Designing a nanobody against a bacterial cytochrome c

A helical protein surface that mixes greasy side chains with charged ones poses a chemical problem: a binder must cover the nonpolar parts without stranding charges away from water. Here the surface belongs to cytochrome c from a Gammaproteobacteria bacterium, and the binder is a nanobody. All structures and effects on binding come from computer prediction, and none is measured.

Target sequence: MADAKGDIAYRQGAFKVVGGHMSSMVAIMRGQVRQENFAMHAQGMADIAKVIPSVFPEGSGEGKTEALAKIWTDKAGFEKRVNDFTSAAEGLAAAASGGDMSQIGPAFRKLGGSCKGCQDNYREEH

Starting nanobody: QVQLQESGGGLVQAGGSLRLSCAASGGADILNRRGWFRQAPGKEREFVAASEWPDGRTYYADSVRGRFTISRDNAKNTVYLEMNSLKPEDTAVYYCAAAVVLRPRYDRPENYDFWGQGTQVTVSS

Computed backbone of the complex, before any changes:
């Protein structure tokens, strides 16, 4: 409550990190460039995912989209989306570190599909 | 790398039907949304239809709803656009597109990561 602007700014920064790792990984897959860096981006995604559950303290959602406001009014739905994201990020990091190329594709697909609601709110705040 | 290849375009009389295919290769297992856009001469590329993995949810432009059907064959990594009751206004180059990250605006070209080269559909009166 006391520093909602600070909590919002932190959350926005955290989602920029998510977006950066995702965009880089898509670029690696699309362009077949910098493949040696894919595992680092995957691990970075898993690392930032650890803080995502905590970046939505009450009082930090004023003036945002209806979807962002629903984080606090539909806690169970939001928690499920966050858990899907964090599990997908961890799964991708494990697949990438193990070098099993057959597992990387499916894991990446899960990650790309898991952030729909959160990505929307992040993009609109910019 | 992921590549998309359209096929099935051609010339058809108004009221007729066509089925477009879009085969994906080179890592199609990362794609979460497959869609169709079209571009008529002198116009902007416009959204036609999209389908999402894994639940199969579909979206259609109002101009094609009820006439076009998007479907998929996951085993072949192929998406289809069945176009019925075709009108001269449907004449365009049709492009298939695919996205890795599911963003909410399914009708924006910038939200798609991969594109095919296009196939011409011409509907004569």
């Amino acid at each position: 409550m006391a520093d909602a602007k600070g909590d919002i700014a932190y959350r926005q920064g955290a989602f920029k990190v998510v977006g950066g790792h995702m965009s880089s990984m898509v670029a690696i897959m699309r362009g077949q460039v910098r493949q040696e860096n894919f595992a680092m981006h995957a691990q970075g995604m898993a690392d930032i995912a650890k803080v995502i559950p905590s970046v939505f303290p009450e009082g930090s959602g004023e003036g945002k989209t209806e979807a962002l406001a629903k984080i606090w009014t539909d806690k169970a739905g939001f928690e499920k989306r966050v858990n899907d994201f964090t599990s997908a990020a961890e799964g991708l990091a494990a697949a990438a570190s193990g070098g099993d190329m057959s597992q990387i594709g499916p894991a990446f697909r899960k990650l790309g599909g898991s952030c729909k609601g959160c990505q929307d709110n992040y993009r609109e705040e910019h | 790398q992921v590549q998309l290849q359209e096929s099935g375009g051609g010339l058809v009389q108004a009221g007729g039907s066509l089925r477009l295919s879009c085969a994906a290769s080179g890592g199609a297992d990362i794609l979460n949304r497959r869609g169709w856009f079209r571009q008529a001469p002198g116009k902007e590329r416009e959204f036609v239809a999209a389908s999402e993995w894994p639940d199969g949810r579909t979206y259609y432009a109002d101009s094609v709803r009820g006439r076009f059907t998007i479907s998929r064959d996951n085993a072949k990594n192929t998406v289809y656009l069945e176009m019925n009751s075709l009108k001269p206004e449907d004449t365009a180059v049709y492009y298939c597109a695919a996205a890795v990250v599911l963003r909410p605006r399914y009708d924006r070209p910038e939200n798609y990561d991969f594109w095919g080269q296009g196939t011409q559909v011409t509907v004569s009166s």

Residues are numbered sequentially along each chain, without an antibody numbering scheme. Target residues are called so; all others are the nanobody's. At the start, I30 in CDR1 and V100 and V101 in CDR3 cover a patch formed by target M22, V26, M29 and F108. CDR1 and CDR2 meet target R109, and E52 forms a salt bridge with target K116. Each design is built on the running best and compared with it.

What happens when the starting design receives I30F, P54S and R57I? It comes out ahead in the prediction and becomes the running best. F30 keeps the isoleucine's contacts with target M29, G105 and F108 and also reaches target R109, to which D29 gains a backbone hydrogen bond. Neither CDR2 position, 54 or 57, touches the target steadily before or after. The broader aromatic side chain is a plausible cause, though it is not tested alone.

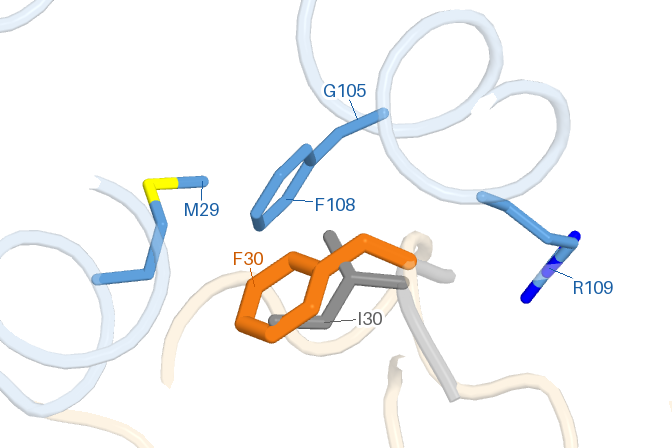
I30F is shown with target M29, G105, F108 and R109, with the old side chain gray, the new one orange and target residues blue, as in all close-ups. Each close-up shows one of several predicted models, with close polar atoms joined by dashes; the discussion ignores those that don't recur across predictions.

How does a design with D29S, W53Y and R103P fare? It is expected to reduce affinity sharply, and no reliable bound arrangement emerges. In the running best, D29 lies against target G105 and bonds to target R109, W53 rests on that same arginine, and R103 forms a salt bridge with target D120. All three loops change at once, so the cause cannot be located.

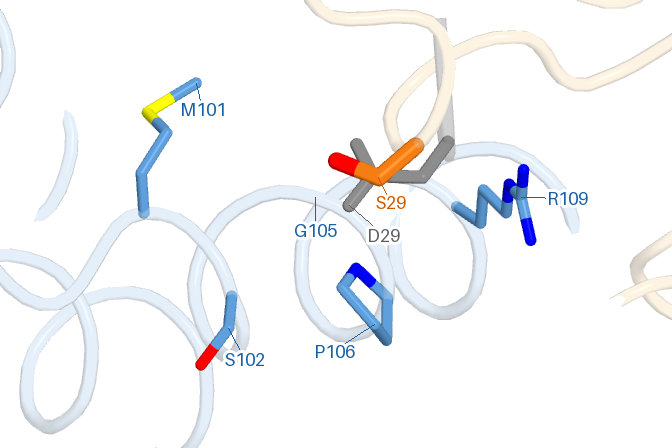
D29S is shown with target G105, P106 and R109.

What follows from A28V, D29T and W53H? The set is expected to hurt. Position 28 stays clear of the target, T29 preserves the aspartate's contacts and adds target P106, and H53 still rests on target R109. The contacts do not explain the loss, although giving up a negative charge and a large ring beside an arginine might contribute.

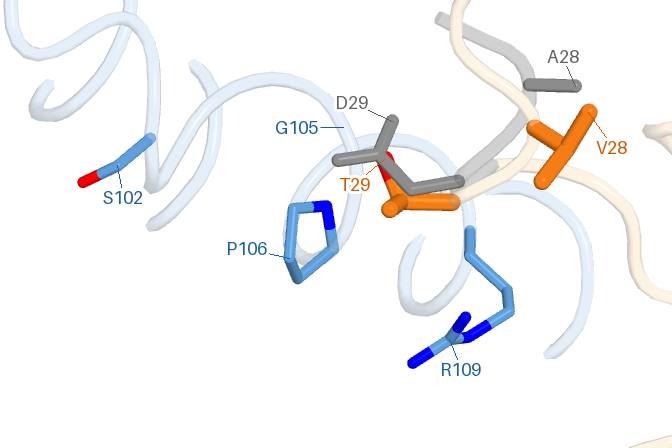
D29T and A28V are shown with target S102, G105, P106 and R109.

What is the effect of F30S, R103Y and P104L? The design falls far behind in the prediction, with no dependable placement on the target. Serine is too small and polar to cover target M29 and F108 as phenylalanine does, which may be the trouble. However, the CDR3 replacements also alter both residues that meet target D120.

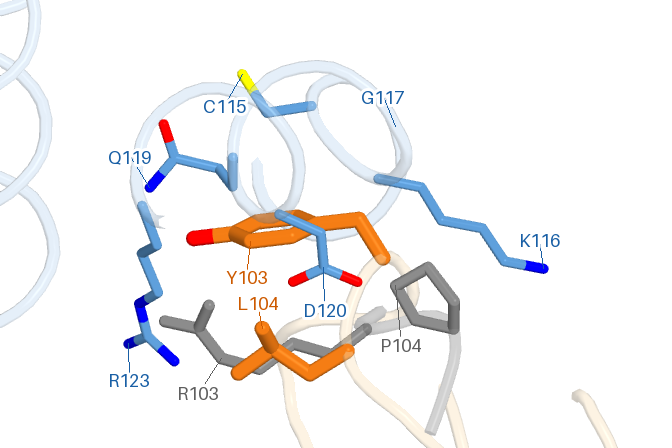
R103Y and P104L, laid onto the earlier design's pose, are shown with target K116, Q119, D120 and R123.

What about L31I, Y59N and R103I? They are predicted to be tolerated, with no gain, so the running best stands. I31 only grazes target R109, where L31 makes a backbone hydrogen bond, and N59 loses a faint contact with target K116. I103 just brushes target Q119, giving up the salt bridge with target D120 but also removing a positive charge near target R123. Those two effects may offset each other.

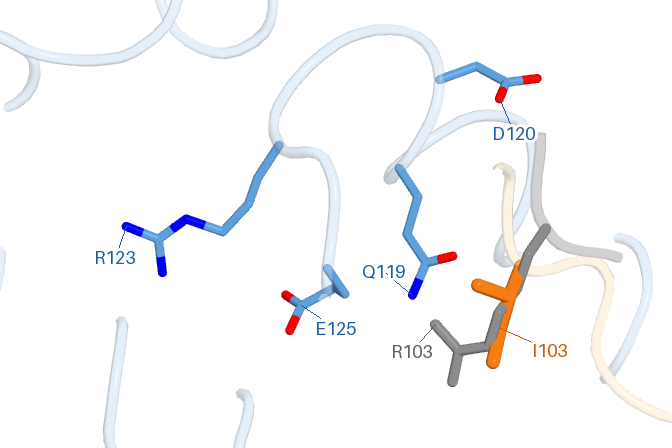
R103I is shown with target Q119, D120 and R123.

How do D29I, V100T and P104R affect the design? They are predicted to be severely damaging, and the complex cannot be placed with confidence. Isoleucine removes the negative charge near target R109, threonine brings a hydroxyl to where valine covers target V26 and F108, and arginine displaces the proline on target D120. The first two look chemically unfavorable, but neither is isolated.

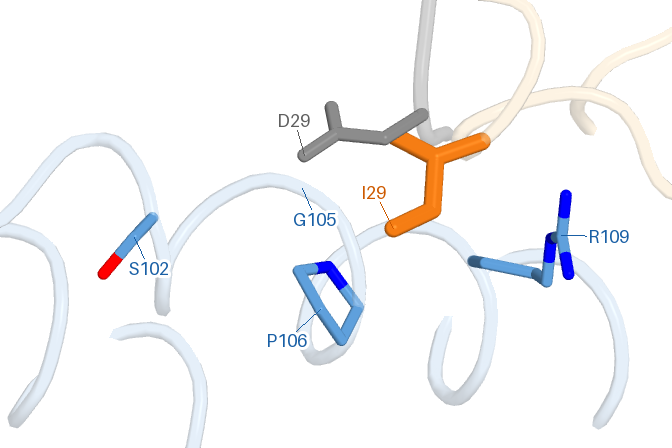
D29I is shown with target S102, G105, P106 and R109.

Where do F30I, V100A and P104T leave things? The design comes out level in the prediction and is not kept. I30 holds target M29, G105 and F108 but loses target R109, A100 holds target F108 but loses target V26, and T104 hardly reaches target D120. The patch seems to accept smaller nonpolar side chains, which also cautions against crediting F30 alone for the earlier gain.

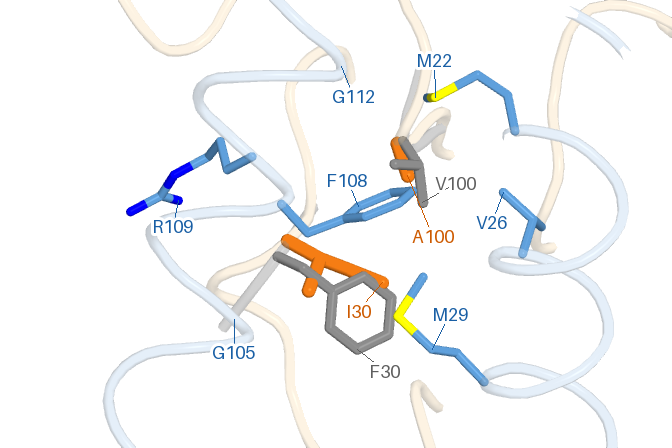
F30I and V100A are shown with target V26, M29, G105, F108 and R109.

What comes of D29N, F30H and P104G? The combination is expected to hurt badly and yields no trustworthy bound structure. Asparagine removes the charge near target R109, histidine offers a more polar ring to target M29 and F108, and glycine loosens the backbone beside target D120. Any of these could contribute.

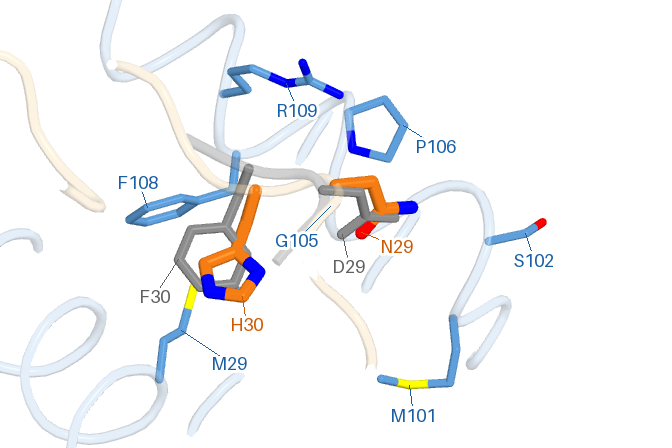
F30H and D29N are shown with target M29, G105, F108 and R109.

How does the prediction respond to L31S, L102I and R105L? They are predicted to be neutral, and the running best is unchanged. S31 keeps the hydrogen bond to target R109, as suits a bond made through the backbone. I102 stays on target K116 but loses target G113 and the backbone bond to target G112, while position 105 remains out of contact. D29 leaves target G105, but framework Q3 gains hydrogen bonds to the backbone of target M29 and R30, perhaps compensating.

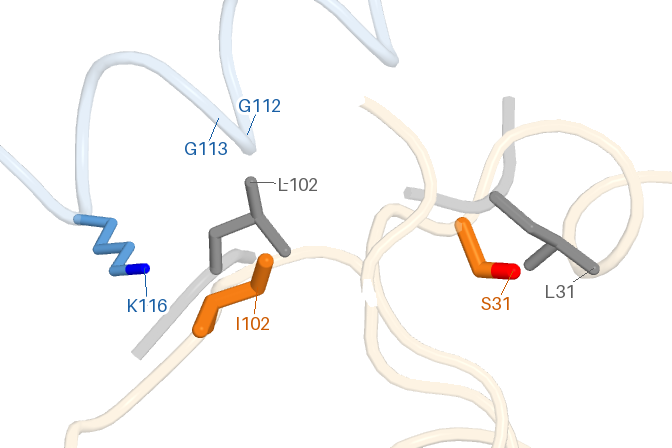
L102I and L31S are shown with target G112, G113 and K116.

What happens with F30I, L31M and P104R? Predicted affinity stays about the same, and the replacements are set aside. I30 retains target G105 and F108 but not target M29 or R109, and M31 keeps the backbone bond. R104 adds a salt bridge with target D120, a backbone hydrogen bond to target Q119 and contact with target E125. These bring no net gain, but they suggest that P104R alone does not account for the earlier loss with D29I and V100T.

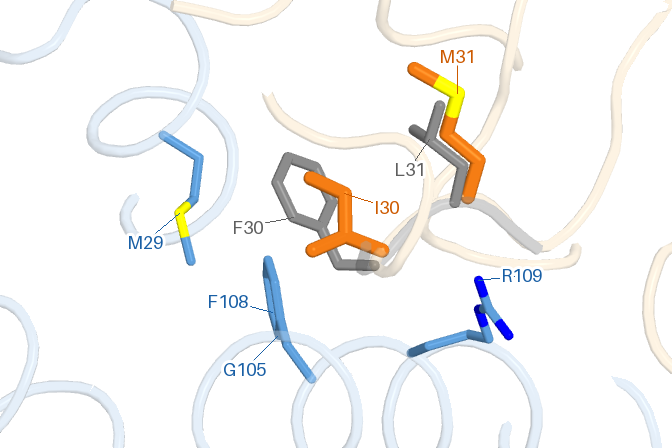
F30I and L31M are shown with target M29, G105, F108 and R109.

What do W53Y, L102E and R103Y do together? They are expected to enhance affinity, and this design becomes the running best. Y53 rests on target R109 as the tryptophan does and adds a hydrogen bond to it. E102 loses target G113 but keeps the backbone bond to target G112 and lies against target K116, where a negative charge should be welcome, although no salt bridge is assigned to it. Y103 trades the bridge with target D120 for contact with target Q119, removing the like charge near target R123. The credit cannot be divided, and both tyrosines also appear in earlier designs that fall far behind, so accompanying replacements matter.

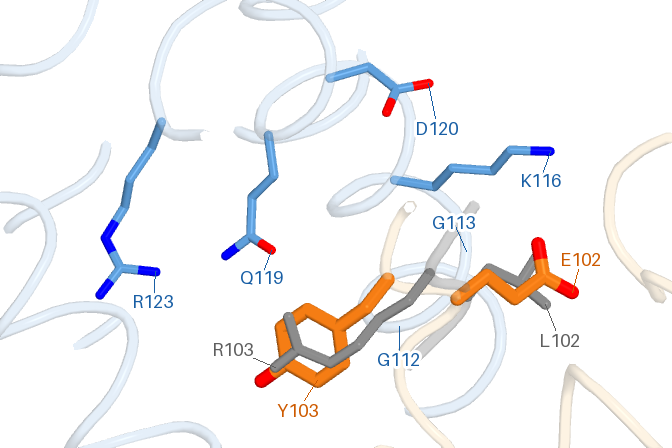
L102E and R103Y are shown with target G112, K116, Q119, D120 and R123.

What is the result of D29T, F30W and V100H? The design trails far behind in the prediction, without a credible binding position. D29 loses its charge, while F30 and V100, which both touch target F108, become larger and gain ring nitrogens. Crowding or misplaced polarity on the nonpolar patch is a reasonable guess.

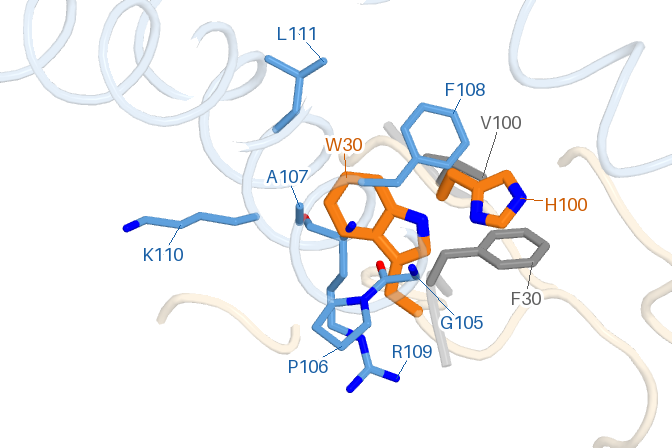
F30W and V100H, laid onto the earlier design's pose, are shown with target G105, F108 and R109.

How do D29E, Y53E and E102R compare? They are predicted to be strongly damaging. E29 still touches target G105, and E53 touches target R109 but loses the hydrogen bond despite its complementary charge. R102 touches target G113 while losing both target K116 and the backbone bond to target G112. Repulsion from the lysine would fit, since leucine, isoleucine and glutamate at this position all stay against it.

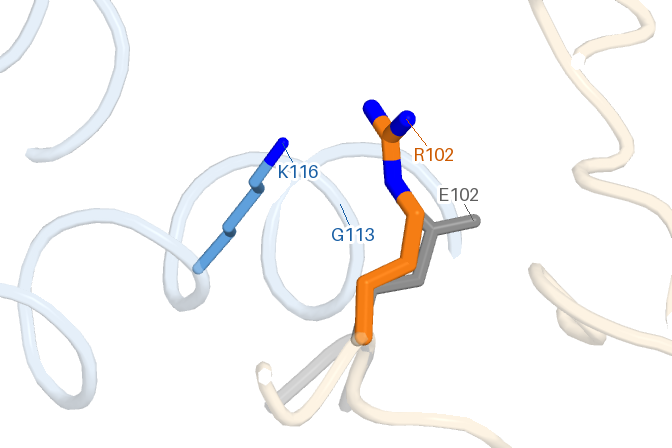
E102R is shown with target G113 and K116.

What follows from F30I, V100P and R108P? A large drop in affinity is predicted. I30 keeps target M29 and G105 but loses target F108, P100 retains the valine's contacts, and position 108 touches the target in neither form. Because F30I is tolerated in other designs, the prolines may be distorting CDR3, though the contacts alone do not show it.

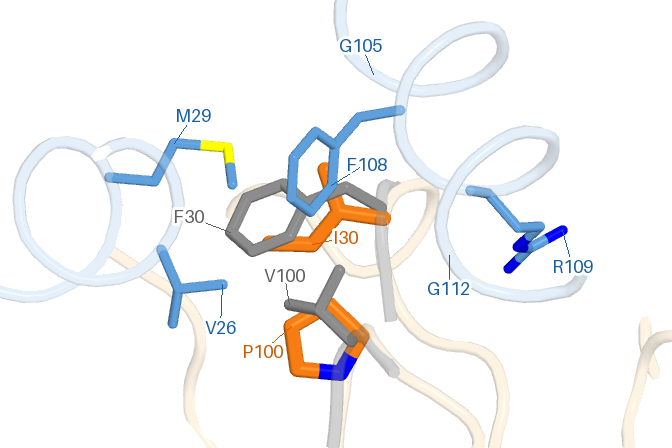
F30I and V100P are shown with target V26, M29, G105 and F108.

How does a design with F30L, L31I and D113G fare? It is expected to hurt greatly, and no convincing complex forms in the model. L31I is tolerated in an earlier design, and leucine keeps position 30 nonpolar, albeit with a different shape. That casts some suspicion on D113G: the aspartate lies on target V26 and makes a backbone hydrogen bond to target R30, and glycine could unsettle that stretch of CDR3.

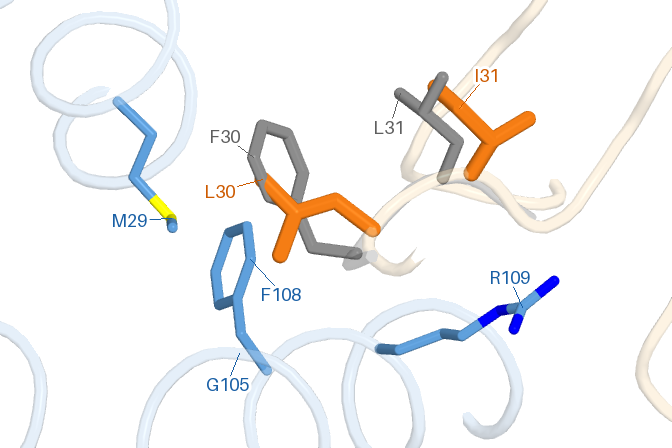
F30L and L31I are shown with target M29, G105, F108 and R109.

What is the effect of E52G, V101A and F114S? The prediction puts this design far behind and leaves its position uncertain. The replacements remove the side chain that bridges to target K116, shrink the one on target M22 and take away the ring on target R30. Each plausibly costs something, in unknown shares.

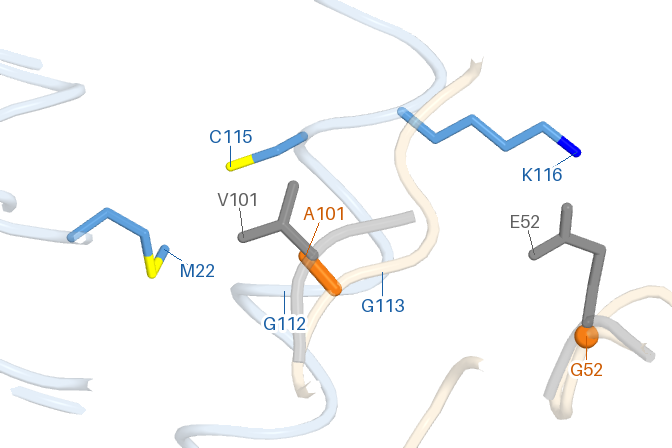
V101A and E52G, laid onto the earlier design's pose, are shown with target M22, G112 and K116.

What happens with S54V, D113Y and F114P? They are predicted to be highly damaging, with no well-defined complex. S54 only skims target G113, whereas D113 and F114 both engage target R30. Losing a negative charge and stiffening the backbone beside that arginine seems the likelier cause.

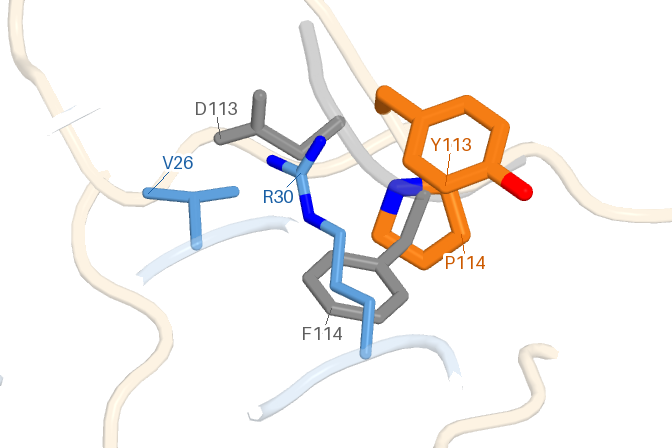
D113Y and F114P are shown with target V26 and R30.

The overall best design carries I30F, W53Y, P54S, R57I, L102E and R103Y. It comes out far ahead of the start in the prediction, with moderate confidence in the modelled interface.

Final nanobody: QVQLQESGGGLVQAGGSLRLSCAASGGADFLNRRGWFRQAPGKEREFVAASEYSDGITYYADSVRGRFTISRDNAKNTVYLEMNSLKPEDTAVYYCAAAVVEYPRYDRPENYDFWGQGTQVTVSS

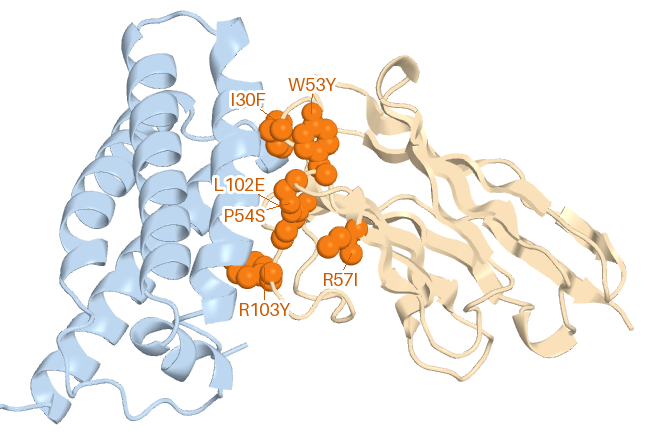
The whole final complex is shown with the target pale blue, the nanobody pale orange and the side chains that differ from the start as orange spheres.

The predictions favor nonpolar cover for target M22, V26, M29 and F108, supplied by phenylalanine or isoleucine at position 30 and valines at 100 and 101, with alanine also tolerated at 100. Around that patch, they favor acidic and aromatic partners for the target's positive charges. In the best design, Y53, N32 and the backbone of position 31 hold target R109; E52 and D55 form salt bridges with target K116, supported by Y59 and E102; and D113 and F114 meet target R30. Positions 31, 103 and 104 accept varied side chains, and a salt bridge to target D120 appears optional.

The predictions argue against polar or oversized residues at 30 and 100, a positive charge at 102, new prolines in CDR3, and replacing D113 or F114. Every design that replaces D29 also falls behind. Since replacements always come in groups, these preferences are inferences from combinations.